# Nanobody substitutions at the interface with a RelE/ParE family toxin

The target is a type II toxin-antitoxin system RelE/ParE family toxin.

Target sequence: MAEYHLEIGRSAERELENLEPRLGRRILASIETLASVPRPRQARKLVGSANSFRLRIGQYRVLYQVDDNTRIVTVVAIGHRRDIYR

Starting nanobody, numbered sequentially along the chain: QVQLQESGGGLVQPGGSLRLSCAASGFAPELRNVGWVRQAPGEGREWVSAITASKGTTYYADSVKGRFTIARDNVKNTLYLLMDSLKSDDTAVYYCARERLFARPRLINVSYWGQGTQVTVSS

Computed backbone of the complex, before any changes:
Amino acid sequence: MAEYHLEIGRSAERELENLEPRLGRRILASIETLASVPRPRQARKLVGSANSFRLRIGQYRVLYQVDDNTRIVTVVAIGHRRDIYR
Amino acid sequence: QVQLQESGGGLVQPGGSLRLSCAASGFAPELRNVGWVRQAPGEGREWVSAITASKGTTYYADSVKGRFTIARDNVKNTLYLLMDSLKSDDTAVYYCARERLFARPRLINVSYWGQGTQVTVSS
Repeated sequence: MAEYHLEIGRSAERELENLEPRLGRRILASIETLASVPRPRQARKLVGSANSFRLRIGQYRVLYQVDDNTRIVTVVAIGHRRDIYR
Repeated sequence: QVQLQESGGGLVQPGGSLRLSCAASGFAPELRNVGWVRQAPGEGREWVSAITASKGTTYYADSVKGRFTIARDNVKNTLYLLMDSLKSDDTAVYYCARERLFARPRLINVSYWGQGTQVTVSS
């Protein structure tokens, strides 16, 4: 089965590490599903971008990009909703 | 503060077995790719084994496949390397390593290293 490869930016990875472990596991599990479904219905496309999306997980947001040509999903930011808009 | 501390190395005869341990603190090991790298005298560091975040998929270098087993204990925050059928070529300092999430099995982007534990295989 052809899936997307996942990548994560250093800042996003650091944010995930700083979360309480139970929340971190929940967010990581949601990110992992993007390999098979890079554009789930609960994701929102960011304004002004063809390939950037926001996934909502509780009070947190995961910002990511999808490159269909290379089949790579890149998580670029993870943050609390009051710290991360768009 | 991220810390990795290896233990369990020692002197063993060919064909023998050892279990290495790596105590991790400052992060949850299941949220990172973690693994083992080794360095023999006069050589560069060689990737040995890794276990991925979350799902825990295991990977092994061809030189150790079938002889070594990587395991992770999320309750104790400890990574293990069970080494069986040891050969003289396995003599090296073994390092516990933390790697970028979603990194390929070769551990190219290791972010933290332990101090290492010596494994010596000789008759």

All structures and effects are computed: a prediction, not an assay, decides each outcome.

## 1. Arg100→Asp

The call for Arg100→Asp is that predicted binding falls sharply. In CDR3, Arg100 forms a salt bridge with target Glu13 and a hydrogen bond to the backbone of target Ile8, despite the like charge of target Arg10 nearby. The variant cannot be placed reliably, probably because aspartate is too short for these contacts and repels Glu13.

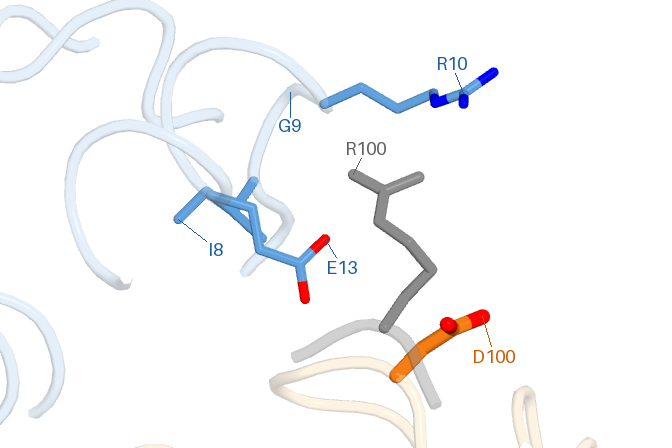
Arg100→Asp with target Ile8, Gly9, Arg10 and Glu13; close-ups show the old side chain in gray, the new in orange and target residues in blue. In every panel, a dashed line is a polar contact in that particular model; the discussion ignores those that don't recur across predictions.

## 2. Ser54→Leu

Ser54→Leu is predicted to stabilize binding. This CDR2 position gives up a hydrogen bond to target Glu32 and extends its packing from target Leu28 to Arg25 and Ala29. The larger nonpolar side chain appears to cover this helical face better, and Leu54 is carried forward.

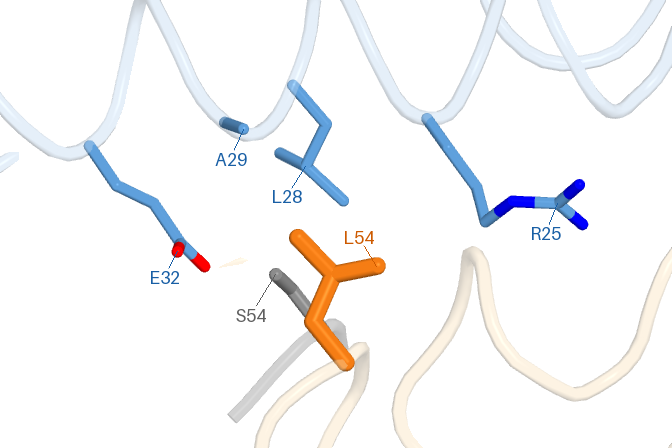
Ser54→Leu with target Arg25, Leu28, Ala29 and Glu32.

## 3. Arg32→Leu

As a result of Arg32→Leu, much predicted affinity is lost. In CDR1, Arg32 lies against target Glu13 and forms salt bridges with both Glu13 and Glu17. Leucine only grazes Glu17, and binder Phe27 also loses its contact there. The likely problem is that leucine puts almost nothing in place of the contacts it removes.

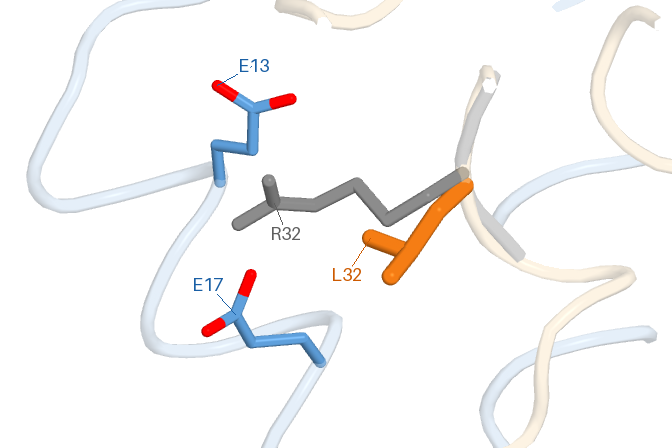
Arg32→Leu with target Glu13 and Glu17.

## 4. Leu31→Phe/Phe102→Val

In silico, Leu31→Phe/Phe102→Val should greatly lower affinity. Binder Leu31 rests on target Gly24 and Arg25, while binder Phe102 spans target Leu6, Glu7, Ile8, Leu28 and Ile31. No dependable binding mode emerges for the variant. Crowding at position 31 or lost packing at 102 could each be responsible.

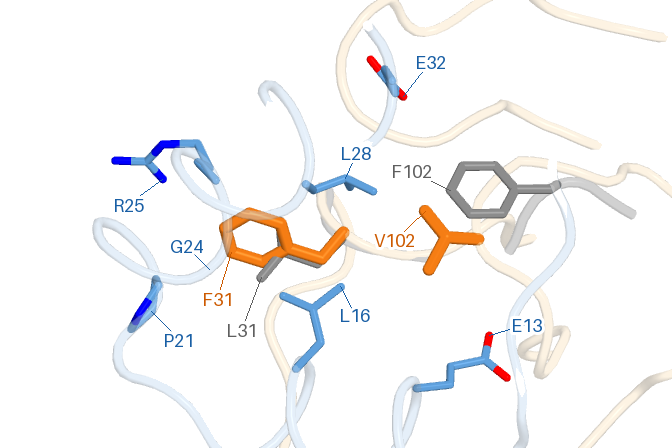
Leu31→Phe/Phe102→Val laid onto the earlier design's pose, with target Glu13, Leu16, Pro21, Gly24, Arg25, Leu28 and Glu32.

## 5. Phe27→Arg/Phe102→Ser

In terms of predicted binding, Phe27→Arg/Phe102→Ser is a large setback from the best design so far. The pair removes two rings: Phe27 against target Glu17, and Phe102 on the mostly nonpolar patch between target strand and helix. The resulting complex is uncertain. A small polar serine seems ill suited to that patch, although its effect is not isolated.

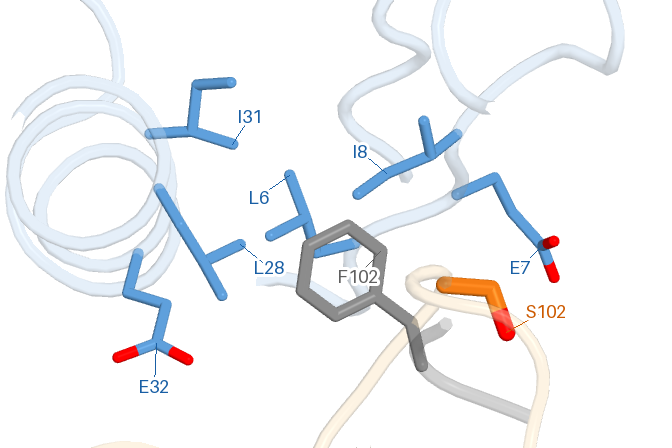
Phe102→Ser with target Leu6, Glu7, Ile8, Leu28, Ile31 and Glu32.

## 6. Glu30→Tyr

The Glu30→Tyr variant, built from the best design so far, is predicted to be the weaker binder. Tyrosine keeps this CDR1 position against target Arg25 but cannot form glutamate's salt bridge with it. Binder Leu31 gains contact with target Leu28, apparently too little to offset the lost charge pair.

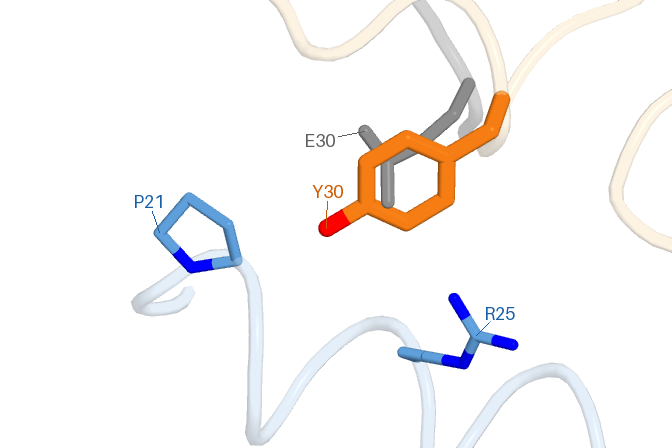
Glu30→Tyr with target Pro21 and Arg25.

## 7. Arg98→His/Leu101→Tyr

For Arg98→His/Leu101→Tyr, computed binding is far down. In CDR3, Arg98 pairs with target Glu17, and Leu101 sits among target Ile8, Glu13 and Leu28, its backbone hydrogen-bonded to Glu13. The variant has no well-defined placement. The shorter, mostly neutral histidine may lose the salt bridge, and tyrosine may be too bulky, but the two effects cannot be separated.

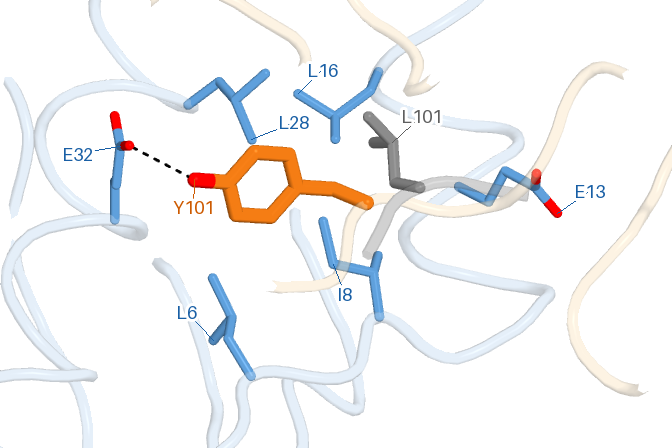
Leu101→Tyr with target Leu6, Ile8, Glu13, Leu16, Leu28 and Glu32.

## 8. Ala28→Ser/Leu54→Ile

The computed verdict on Ala28→Ser/Leu54→Ile is that it destabilizes binding. Binder position 28 only brushes target Pro21 with either side chain. Ile54 retains target Arg25 and Leu28 but no longer reaches Ala29, a plausible cause that this step alone cannot establish.

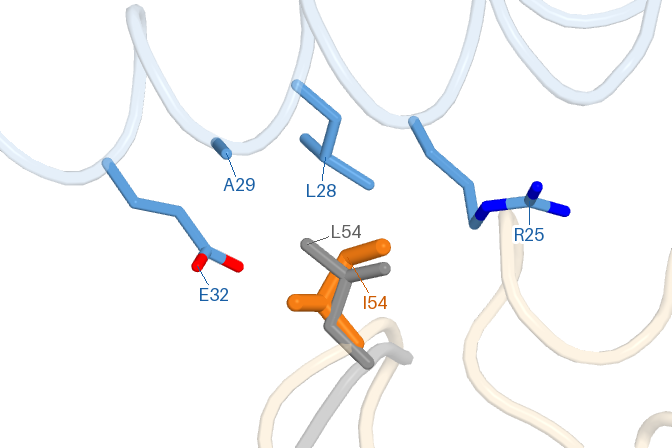
Leu54→Ile with target Arg25, Leu28, Ala29 and Glu32.

## 9. Arg32→Glu/Ala53→Tyr

With Arg32→Glu/Ala53→Tyr, modelled affinity drops steeply. Glutamate puts a negative charge where arginine paired with target Glu13 and Glu17, and tyrosine adds bulk where CDR2 residue Ala53 just meets target Leu28. Repulsion, crowding or both may explain why no trustworthy complex is obtained.

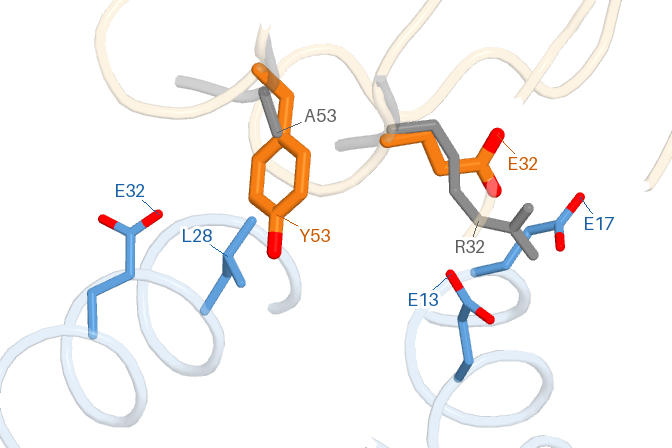
Arg32→Glu/Ala53→Tyr laid onto the earlier design's pose, with target Glu13, Glu17, Leu28 and Glu32.

## 10. Arg32→Tyr

In silico, Arg32→Tyr should lower affinity by a wide margin. Neutral tyrosine cannot reproduce arginine's salt bridges to target Glu13 and Glu17. The variant's placement is too uncertain to show what the ring and its hydroxyl do instead, so the cause remains open.

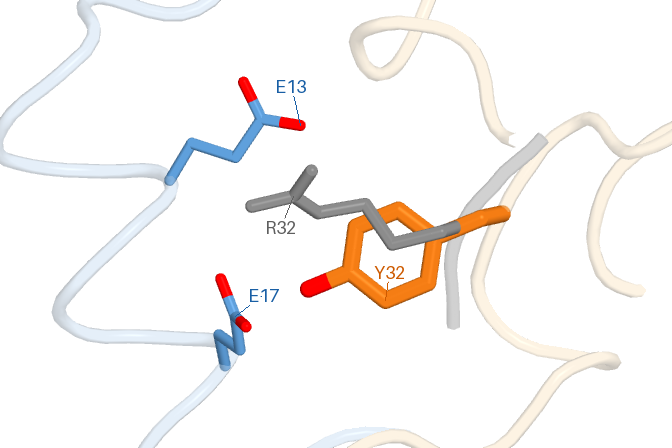
Arg32→Tyr with target Glu13 and Glu17.

## 11. Leu101→Gly

For predicted binding, Leu101→Gly falls far behind the best design so far. Glycine removes the side chain that contacts target Ile8, Glu13 and Leu28, and the binder no longer has a reliable pose. A backbone hydrogen bond remains chemically possible, so lost packing and a more flexible CDR3 are the likelier causes.

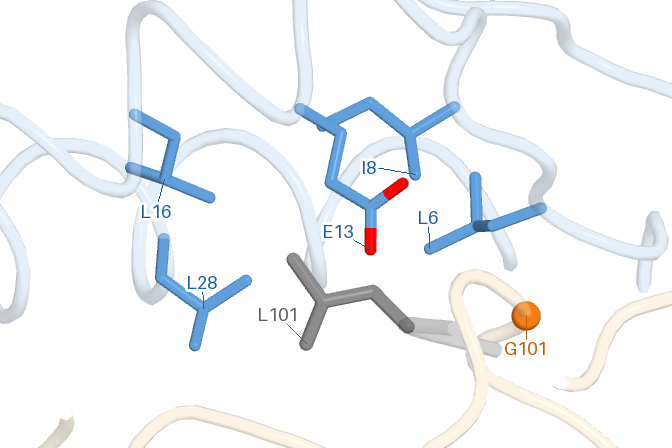
Leu101→Gly with target Leu6, Ile8, Glu13, Leu16 and Leu28.

## 12. Phe102→Tyr

Built from the best design so far, the Phe102→Tyr variant is expected to be much the weaker binder. One added hydroxyl leaves the complex poorly defined. Phenylalanine lies among target Leu6, Ile8, Leu28 and Ile31, which suggests a snug nonpolar site with little room or hydrogen bonding to offer a polar group.

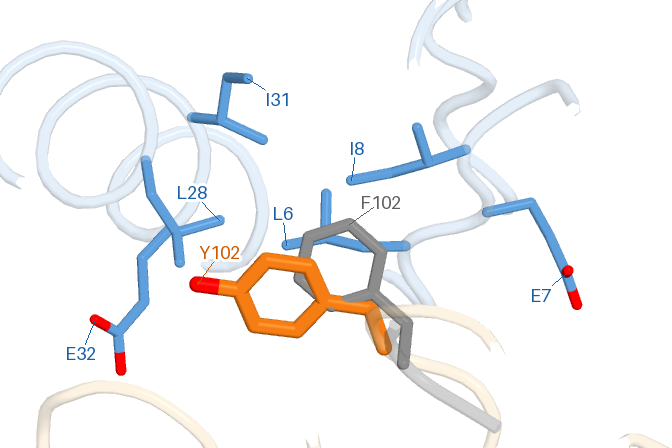
Phe102→Tyr with target Leu6, Glu7, Ile8, Leu28, Ile31 and Glu32.

## 13. Glu30→Thr/Leu54→Asp

The call for Glu30→Thr/Leu54→Asp is a large fall in predicted binding. Threonine cannot keep the salt bridge to target Arg25, and aspartate brings a charge to the position that covers target Leu28 and Ala29. Both may contribute, but the variant's pose is too doubtful to supply new contacts.

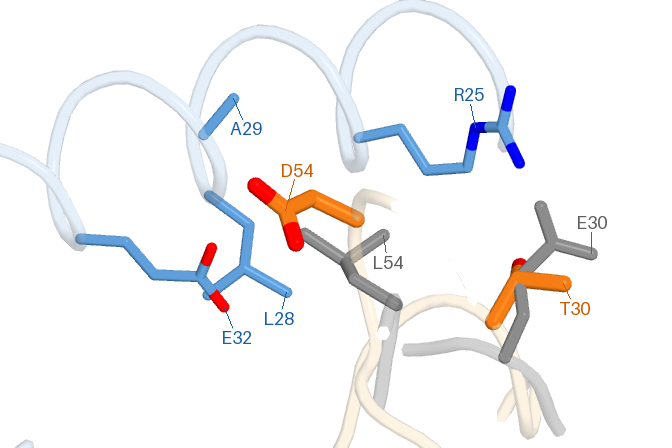
Glu30→Thr/Leu54→Asp with target Arg25, Leu28, Ala29 and Glu32.

## 14. Arg32→Phe

Arg32→Phe is computed to be stabilizing for binding. Both salt bridges disappear, as does the contact of binder Phe27 with target Glu17, but the new ring lies against both Glu13 and Glu17. A positive charge is therefore not required here. The flat ring may cover the glutamates' methylene groups in a way leucine cannot, while tyrosine's hydroxyl may disturb that fit. Phe32 is carried forward with Leu54.

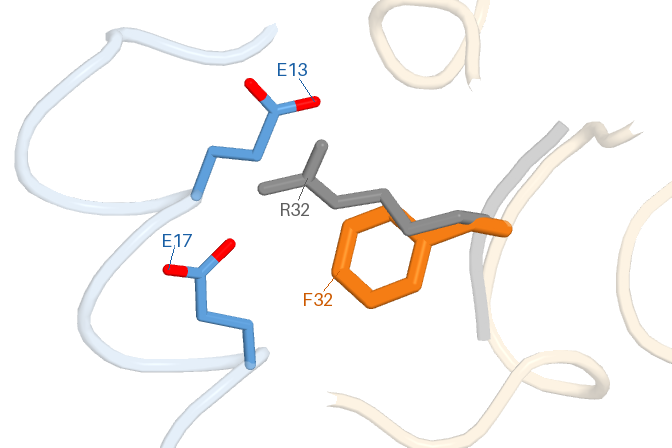
Arg32→Phe with target Glu13 and Glu17.

## 15. Glu99→Leu/Pro105→Leu

As a result of Glu99→Leu/Pro105→Leu, predicted affinity is gained. Binder Glu99 makes only marginal contact with target Glu13, and neither Pro105 nor the new leucines engage the target consistently, so contacts do not explain the gain. Removing a negative charge near Glu13 or reshaping CDR3 might help. Both substitutions are kept, with neither credited alone.

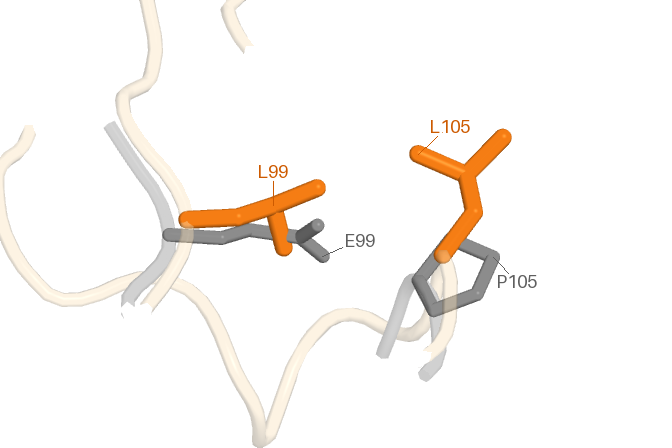
Glu99→Leu/Pro105→Leu, with no target residue close enough to draw.

## 16. Arg100→Glu/Phe102→His

In silico, Arg100→Glu/Phe102→His should strongly reduce affinity. Glutamate reverses the charge facing target Glu13 and cannot donate arginine's hydrogen bond to the target Ile8 backbone. Histidine offers the nonpolar patch a smaller, more polar ring. No convincing pose remains, in line with the single substitutions at both positions.

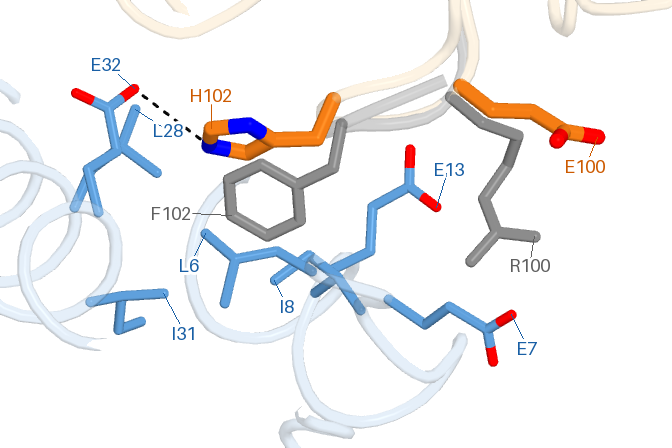
Arg100→Glu/Phe102→His with target Leu6, Glu7, Ile8, Glu13, Leu28, Ile31 and Glu32.

## 17. Leu31→Ile

In terms of predicted binding, Leu31→Ile is neither a gain nor a loss relative to the best design so far. Isoleucine keeps target Gly24 and Arg25 and exchanges target Leu28 for Leu16. One nonpolar contact seems to compensate for the other, and the binder retains Leu31.

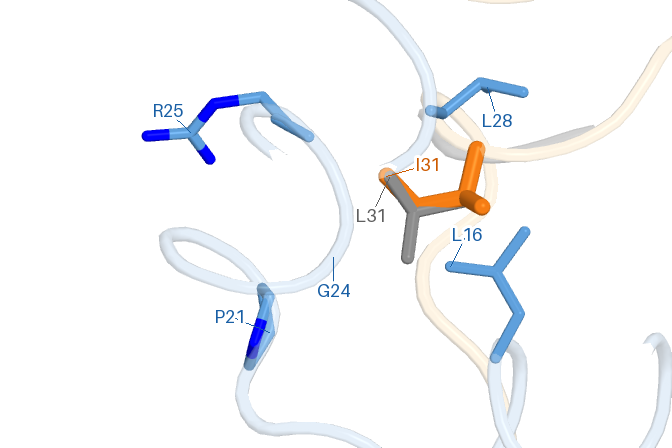
Leu31→Ile with target Leu16, Pro21, Gly24, Arg25 and Leu28.

## 18. Leu54→Ile

The Leu54→Ile variant of the best design so far is modelled as the weaker binder. As in step 8, contact with target Ala29 is lost while Arg25 and Leu28 remain covered, now without a second substitution. Isoleucine branches closer to the backbone than leucine, so shape appears to matter as well as hydrophobicity.

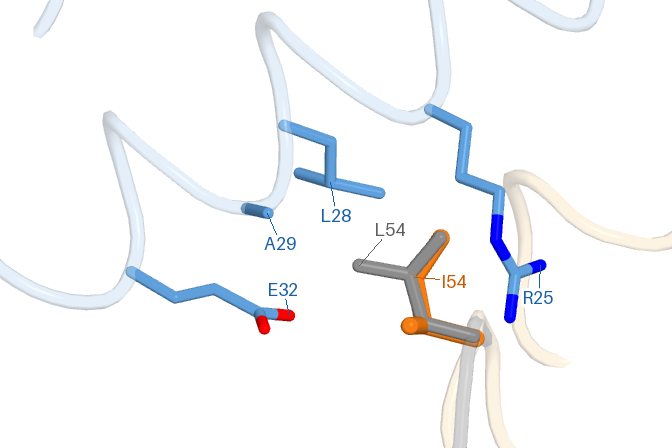
Leu54→Ile with target Arg25, Leu28, Ala29 and Glu32.

## 19. Gly26→Ala

For Gly26→Ala, predicted binding is flat. This CDR1 position only skims target Glu17 before and after, so the added methyl group seems to have little to act on. Gly26 stays.

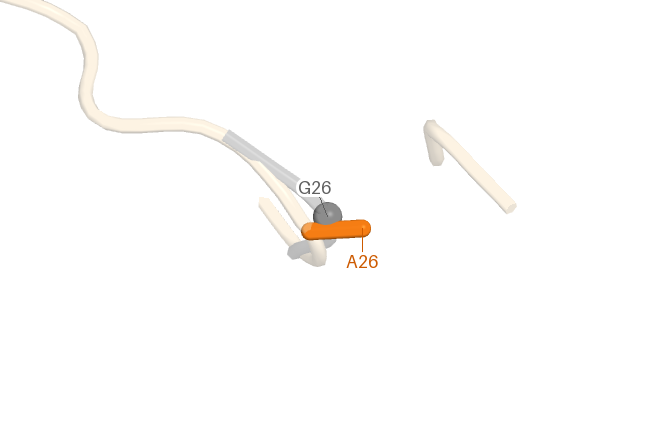
Gly26→Ala, with no target residue close enough to draw.

## Overall best design and target preferences

The best design carries Arg32→Phe/Ser54→Leu/Glu99→Leu/Pro105→Leu. It is predicted to bind far better than the starting nanobody, and its interface is modelled with confidence.

Final sequence: QVQLQESGGGLVQPGGSLRLSCAASGFAPELFNVGWVRQAPGEGREWVSAITALKGTTYYADSVKGRFTIARDNVKNTLYLLMDSLKSDDTAVYYCARLRLFARLRLINVSYWGQGTQVTVSS

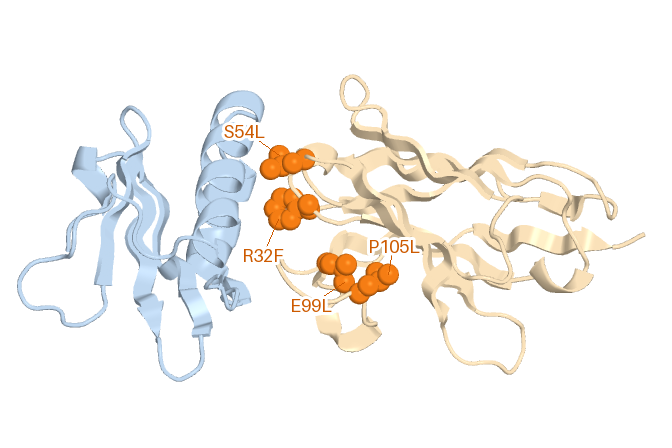
The final complex, with the target in pale blue, the binder in pale orange and side chains that differ from the start as orange spheres.

The predictions favor a CDR3 that sets Leu101 and Phe102 on the nonpolar surface around target Ile8 and Leu28, with Arg100 and Arg98 pairing with target Glu13 and Glu17, respectively. Along the target's helices, they favor binder Phe32 over those same glutamates, an acidic residue at binder position 30 opposite Arg25, leucine or isoleucine at 31, and leucine at 54 to reach Ala29. Leucines at 99 and 105 are favored as a pair, without steady target contact.

They disfavor acidic residues at binder position 100, removal of the side chain at 101, tyrosine at 30, 32 or 102, leucine at 32 and isoleucine at 54. Chemical similarity is an unreliable guide on this surface, where one extra hydroxyl or a shifted branch can lower predicted affinity.